# Mutating a nanobody against a Wzt C-terminal domain-containing protein

The target is a Wzt C-terminal domain-containing protein from unclassified Candidatus Omnitrophota.

Target sequence: MQVNSAILADFVQENHGKLYITGGGIDTLFANAAPVRHPSLGIAFRLTLSPAELGRTHELEILLVNADGGRIATVKAKIQAERPVQSTGWPVSVPLALNFAQIEFPVFGEYQFELMVNNSSINTIPFRVVQAPTVQRPA

Starting nanobody, numbered sequentially rather than by an antibody scheme: QVQLQESGGGLVQAGGSLRLSCAASGNIFSNHSMGWYRQAPGKEREFVAGISEGLRIYADSVKGRFTISRDNAKNTVYLQMNSLKPEDTAVYYCAALPAPFQADYWGQGTQVTVSS

Computed backbone of the complex, before any changes:
């Protein structure tokens, strides 16, 4: 199983095989102070499956990991991609959308989301959480 | 106006089976992935299963005992529950999902009671 695309966004939705991505392309989150409580962070994947993987149940794990390898959050699920009714020769792919609400980052620094399938890491999305620059207040 | 309506709950003995149904309005069904959540007494509502285009997703806790399916012609989603345990006793909610663990719309719920 391979990842065609992976993106962080403010919010993601899947509908009829399409991903709807609001505020995509995040690599940096800004906050005034740690611990940081972020209201909404979305992850979108498009997964390509081999013919042997279709119709089978796969174990999915999405980890949020800090710079020291500590797990901040973990999502576990089982996924099953359907065989197409008619083979077209085009690789089967499925979208996956996940939103984290009110996610807490204990410290500023580097983080990553890691996508694991059947205990094997198949993708990582690095990002950082940084202190916002001091903003001059207008008169 | 009812947008999601569950049916098929009831009392069943441990080891038994039930099939839940959820009829969805066309605009919800056409605009969302569909799923099931449950809430046991004194517990938070938890994700059970979701179905989108070509993909089925299950909570780890149901470990191959539950199967989600859909009938697009009837705008209906199903939850087949096999090998039921007393721990599966809960109110089961149909939900319209933007993502597997987040729901925008809920049904009224249907009670499932599994007796020992």
């Amino acid at each position: 199983m391979q990842v065609n695309s992976a993106i962080l966004a403010d919010f993601v939705q899947e509908n009829h095989g399409k991903l709807y991505i609001t505020g995509g392309g995040i690599d940096t989150l800004f906050a005034n102070a740690a611990p940081v409580r972020h209201p909404s962070l979305g992850i979108a994947f498009r997964l390509t499956l081999s013919p042997a993987e279709l119709g089978r149940t796969h174990e999915l794990e999405i980890l949020l990991v800090n710079a020291d390898g500590g797990r901040i959050a973990t999502v576990k699920a089982k996924i099953q991609a359907e065989r197409p009714v008619q083979s077209t020769g085009w690789p089967v792919s499925v979208p996956l959308a996940l939103n984290f609400a009110q996610i807490e980052f204990p410290v500023f620094g580097e983080y990553q989301f890691e996508l694991m399938v059947n205990n094997s890491s198949i993708n990582t999305i690095p990002f950082r959480v940084v202190q916002a620059p001091t903003v001059q207040r207008p008169a | 106006q009812v947008q999601l309506q569950e049916s098929g709950g009831g009392l069943v003995q441990a080891g038994g089976s039930l099939r839940l149904s959820c009829a969805a309005s066309g605009n919800i069904f056409s605009n969302h992935s569909m799923g099931w959540y449950r809430q046991a007494p004194g517990k938070e509502r938890e994700f059970v299963a979701g179905i989108s285009e070509g993909l089925r997703i299950y909570a780890d806790s149901v470990k191959g005992r539950f199967t989600i399916s859909r009938d697009n012609a009837k705008n209906t989603v199903y939850l087949q529950m096999n090998s039921l345990k007393p721990e599966d006793t809960a109110v089961y909610y149909c939900a319209a999902l933007p993502a597997p663990f987040q729901a925008d719309y809920w049904g009224q719920g249907t009670q499932v009671t599994v007796s020992s």

All structures and binding effects here are computed rather than measured, and may be mistaken.

## Step 1: G54→T, R56→A, Q102→M

In the binder's CDR2, G54 and R56 make backbone hydrogen bonds with target E82 and Q80, respectively, and R56 forms a salt bridge with E82. In CDR3, Q102 hydrogen-bonds to target N99. Given these mutations, the model would expect greatly diminished binding.

No reliable pose emerges. Losing the salt bridge may contribute, but the three effects cannot be separated.

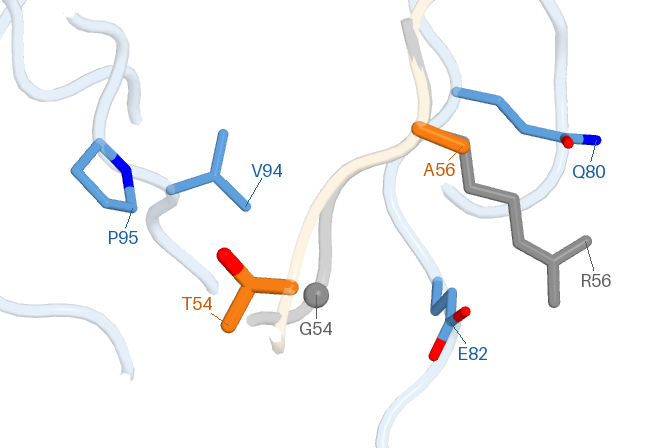
R56→A and G54→T laid onto the earlier pose near target Q80 and E82, with old side chains gray, new ones orange and target residues blue. Dashes in these pictures mark polar contacts in a single prediction; a bond that most other predictions lack is treated as absent in the text.

## Step 2: I57→L

Binder I57 rests against target I79. Adding I57→L should make binding weaker.

The model cannot place this variant confidently. Leucine matches isoleucine in size but branches farther from the backbone, so shape probably matters here.

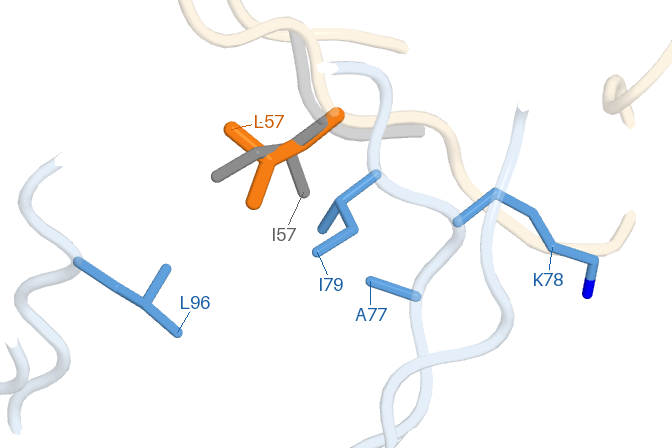
I57→L beside target I79 and L96.

## Step 3: R56→M, Y58→H, P98→K

Binder R56 holds target Q80 and E82, while Y58 pairs with the backbone of target K78. Binder P98 touches target F11 and Q13 and bonds to the E14 backbone. If the binder takes on these mutations, its engagement will likely be severely impaired.

The pose is uncertain. Methionine cannot form a salt bridge, though either other mutation could also be responsible.

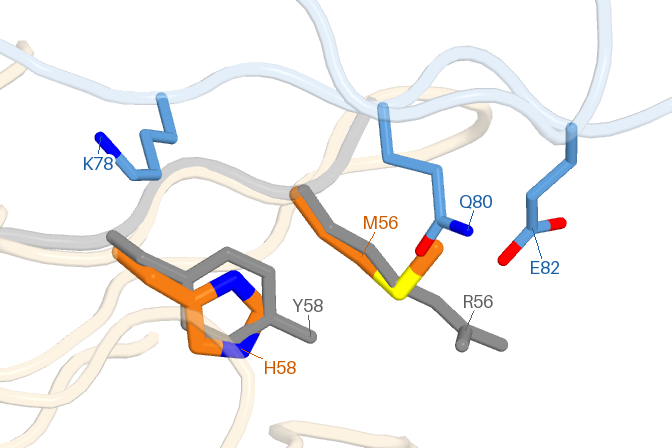
R56→M and Y58→H laid onto the earlier pose near target K78, Q80 and E82.

## Step 4: A99→V

In CDR3, A99 sits against target A97 and L98. Given A99→V, the model would expect diminished binding.

There are no dependable contacts to inspect, but valine's extra methyl groups may crowd a space suited to alanine.

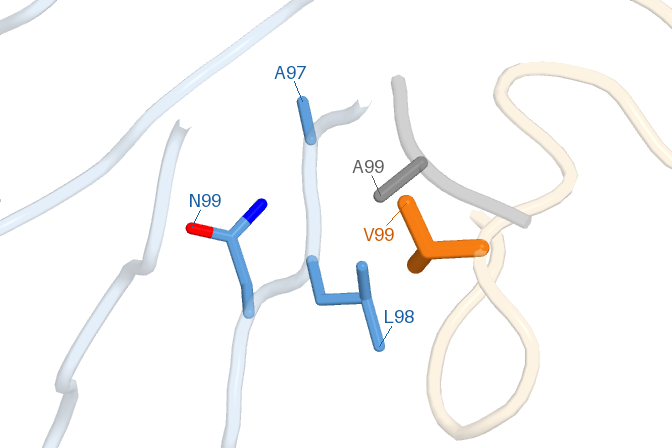
A99→V beside target A97, L98 and N99.

## Step 5: S30→H, L55→D

In CDR1, S30 makes a backbone hydrogen bond to target H16, and in CDR2, L55 contacts target A81. Adding both mutations should make binding much weaker.

No convincing complex results. Burying aspartate's charge against a nonpolar surface is plausibly costly, although S30→H may share the blame.

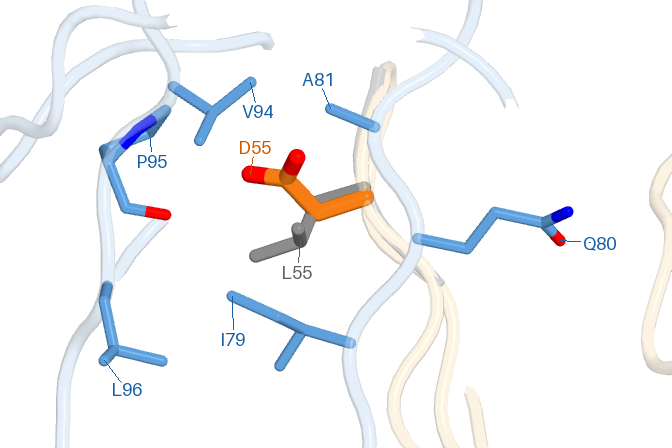
L55→D laid onto the earlier pose near target A81 and V94.

## Step 6: L55→F

Binder L55, against target A81, now changes alone. With phenylalanine there, engagement will likely be greatly impaired.

The binder's placement is again unresolved. Hydrophobicity alone seems insufficient, perhaps because a rigid ring cannot fit where leucine does.

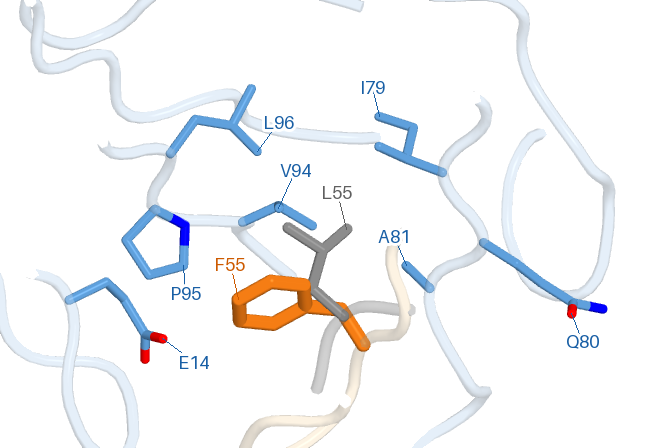
L55→F among target I79, A81, V94 and L96.

## Step 7: E53→D, Y58→K, A99→R

Binder E53 touches target H16, Y58 pairs with target K78, and A99 meets target A97 and L98. Given these mutations, the model would expect sharply diminished binding, so the starting design remains the current lead.

No trustworthy pose is available. Arginine could aggravate the crowding suspected with valine, but its effect is not isolated.

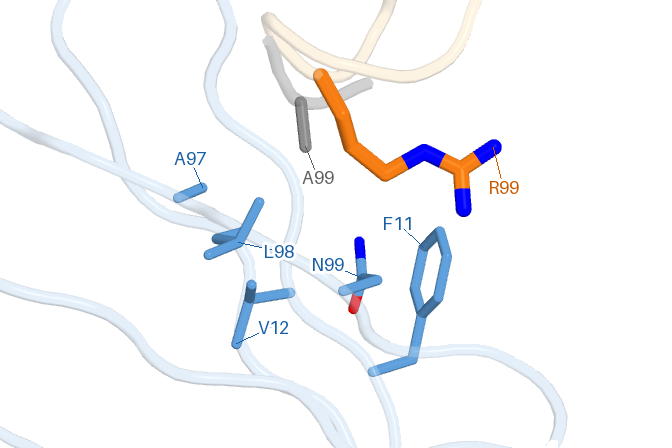
A99→R near target V12, A97, L98 and N99.

## Step 8: P98→L

Binder P98 lies against target F11 and Q13 and bonds to the E14 backbone. Adding P98→L should make binding tighter, and this variant becomes the current lead.

Leucine keeps the Q13 contact and the E14 bond, though F11 drops away in this model. The contacts do not explain the gain; removing proline's ring may let the loop relax.

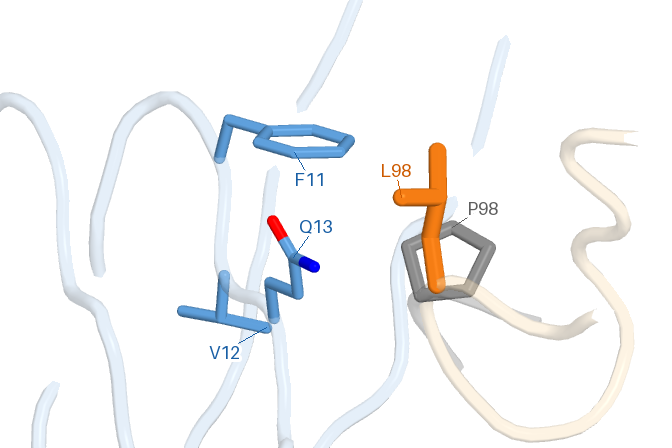
P98→L beside target F11, V12 and Q13.

## Step 9: L55→I, R56→K, I57→D

In the current lead, L55 touches target V94, R56 holds target Q80 and E82, and I57 meets target I79. If the binder takes on all three mutations, engagement will likely be severely impaired.

The model finds no reliable arrangement. Aspartate beside nonpolar I79 is a natural suspect, but step 2 suggests that even conservative swaps can hurt this segment.

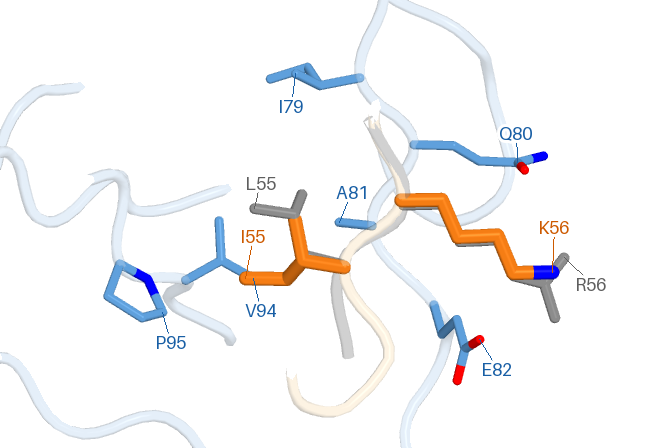
R56→K and L55→I laid onto the earlier pose near target Q80, E82 and V94.

## Step 10: S30→N, R56→Q, Y58→R

These binder residues make backbone hydrogen bonds with target H16, Q80 and K78, respectively, and R56 also pairs with the charge of target E82. Given the three mutations, the model would expect greatly diminished binding.

The new contacts are uncertain. Glutamine would forfeit the salt bridge, and arginine at 58 might repel target K78.

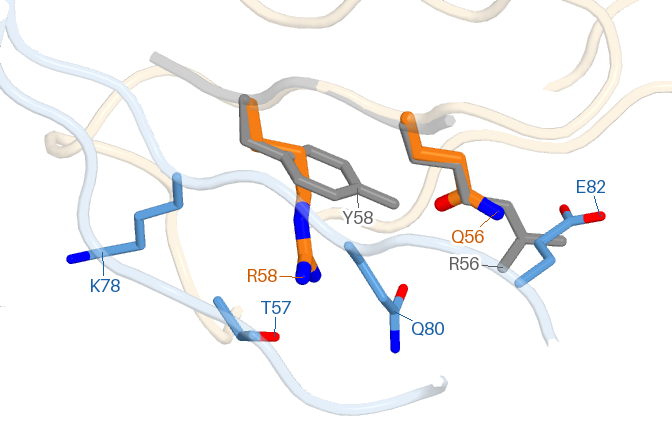
R56→Q and Y58→R laid onto the earlier pose near target K78, Q80 and E82.

## Step 11: G54→R, P100→L

Binder G54 bonds to the backbone of target E82, while P100 only grazes target L96 and A97. Adding this pair should make binding tighter, and both join the current lead.

Binder R54 keeps the E82 bond, and L100 gains a backbone bond with target A97. Elsewhere, binder L55 regains target A81, while E53 leaves target H16. Replacing proline frees a backbone NH for hydrogen bonding, a plausible benefit, though arginine near acidic E82 may also help.

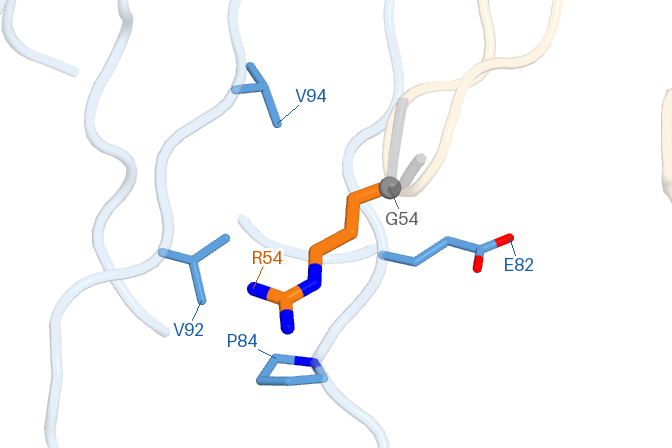
G54→R near target E82, P84, V92 and V94.

## Step 12: Y58→E

Binder Y58 pairs with target K78 through the backbone. If the binder takes on Y58→E, engagement will likely be impaired, so tyrosine stays.

The backbone bond survives, but binder K63 loses contact with target K78. Although glutamate might attract that lysine, tyrosine's broad ring and preference for extended strands may be worth more.

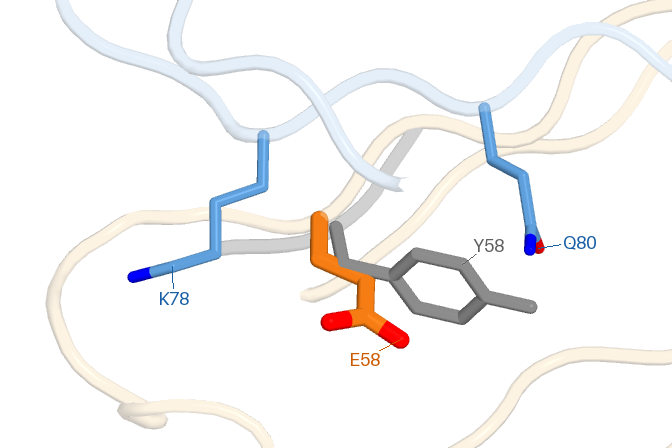
Y58→E beside target K78 and Q80.

## Step 13: L98→V, F101→E

Binder L98 now touches target F11 and Q13 and bonds to E14, while binder F101 covers target V75 and L98. Given both mutations, the model would expect diminished binding, and neither is kept.

Valine retains Q13 and E14 but loses F11. Glutamate merely brushes target K76 and A77. Lost hydrophobic packing is the likely cost, at either position or both.

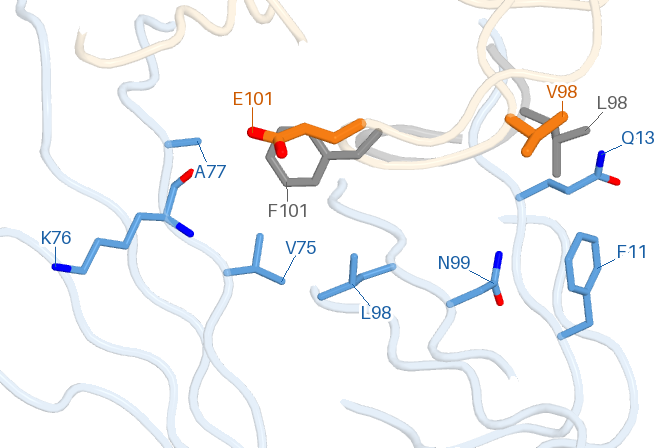
L98→V and F101→E near target F11, Q13, V75 and L98.

## Step 14: Q102→S

Binder Q102 hydrogen-bonds to target N99. Adding Q102→S should make binding tighter, and it enters the current lead.

Serine keeps that bond, and binder L100 gains contact with target L98. The shorter side chain may let CDR3 settle closer.

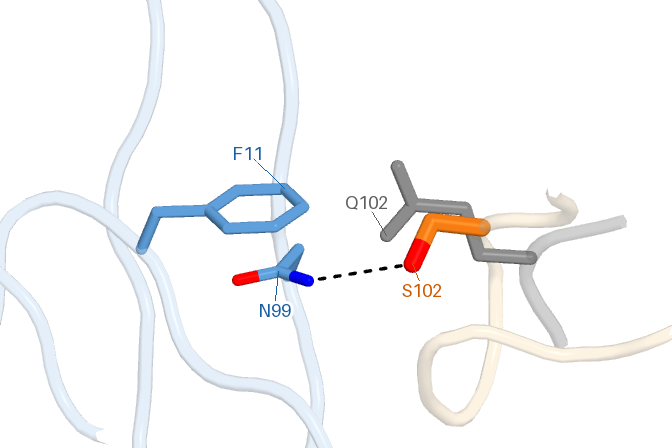
Q102→S beside target F11 and N99.

## Step 15: A99→L

Binder A99 rests on target A97. If the binder takes on A99→L, engagement will likely be greatly impaired, so alanine stays.

Leucine reaches target A97, L98 and N99, but binder S102 loses its bond to N99. Touching more residues need not mean fitting better: as with valine and arginine, the bulk probably disturbs the loop.

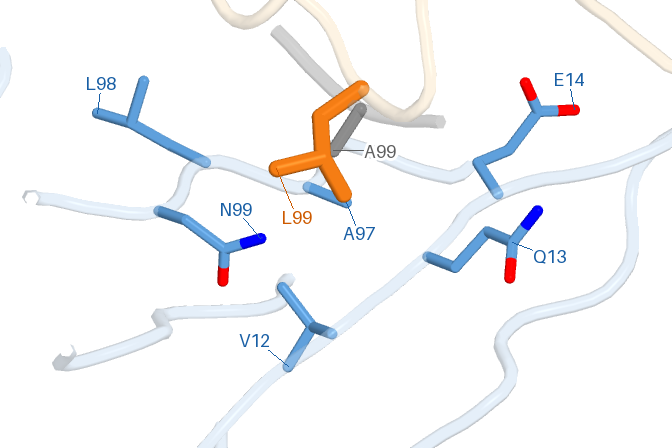
A99→L among target V12, E14, A97, L98 and N99.

## Step 16: L97→Y, L98→R, L100→H

Binder L97 skims target E14, and binder L98 contacts target F11, Q13 and E14. Binder L100 leans on target L98 and makes backbone bonds with A97 and N99. Given these mutations, the model would expect improved binding, and all are carried forward.

Binder Y97 remains peripheral, R98 keeps the target Q13 contact and E14 bond, and H100 lies against target L96 and A97, still bonding to A97. Binder E53 gains a bond to the target G17 backbone, and F101 reaches target A77. Meanwhile, binder N31, A99 and S102 lose their contacts with target N15, A97 and N99, respectively. CDR3 seems to reseat itself, and no single mutation can claim the gain.

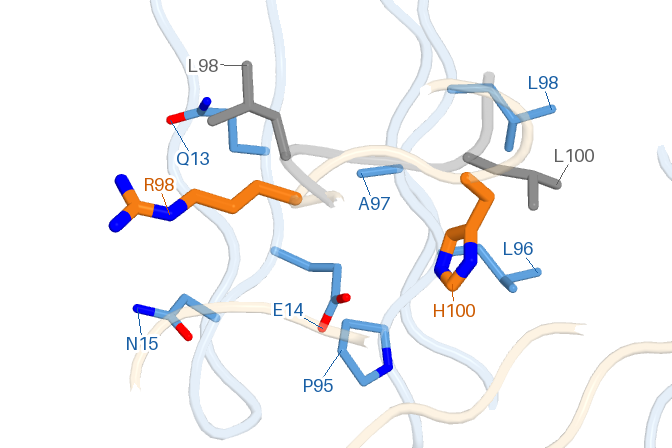
L100→H and L98→R near target Q13, E14, L96 and A97.

## What the predictions favor

The best design comes from step 16 and is predicted to bind far better than the start. Overall, it carries G54→R, L97→Y, P98→R, P100→H and Q102→S.

Final sequence: QVQLQESGGGLVQAGGSLRLSCAASGNIFSNHSMGWYRQAPGKEREFVAGISERLRIYADSVKGRFTISRDNAKNTVYLQMNSLKPEDTAVYYCAAYRAHFSADYWGQGTQVTVSS

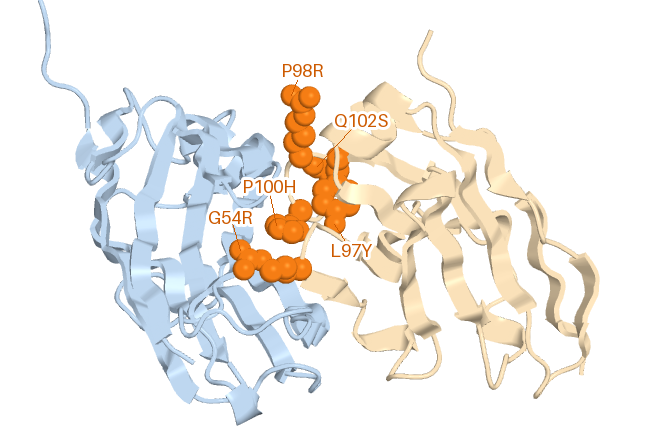
The final complex, with the target pale blue, the binder pale orange and side chains that differ from the start as orange spheres.

The predictions favor a binder that pairs its backbone with the target's strands. CDR2 runs along target K78 to E82, with leucine at 55 against A81 and V94, isoleucine at 57 against I79, and tyrosine at 58. Binder R56 and framework D60 add salt bridges to target E82 and K78. Every variant replacing R56 fares much worse, though none changes it alone. Position 54 accepts arginine.

CDR3 bonds to the backbones of target E14 and A97, while CDR1 residues S30 and S33 hold target H16 and E14. The favored CDR3 has leucine or arginine at 98, a small alanine at 99, a hydrophobic phenylalanine at 101 and a short, polar serine at 102. Leucine and histidine both appear suitable at 100, although each arrives with other mutations.

The predictions argue against added bulk at binder 99, phenylalanine at 55, leucine at 57 and glutamate at 58. Less certainly, they also disfavor acidic side chains at the nonpolar contacts made by 55, 57 and 101.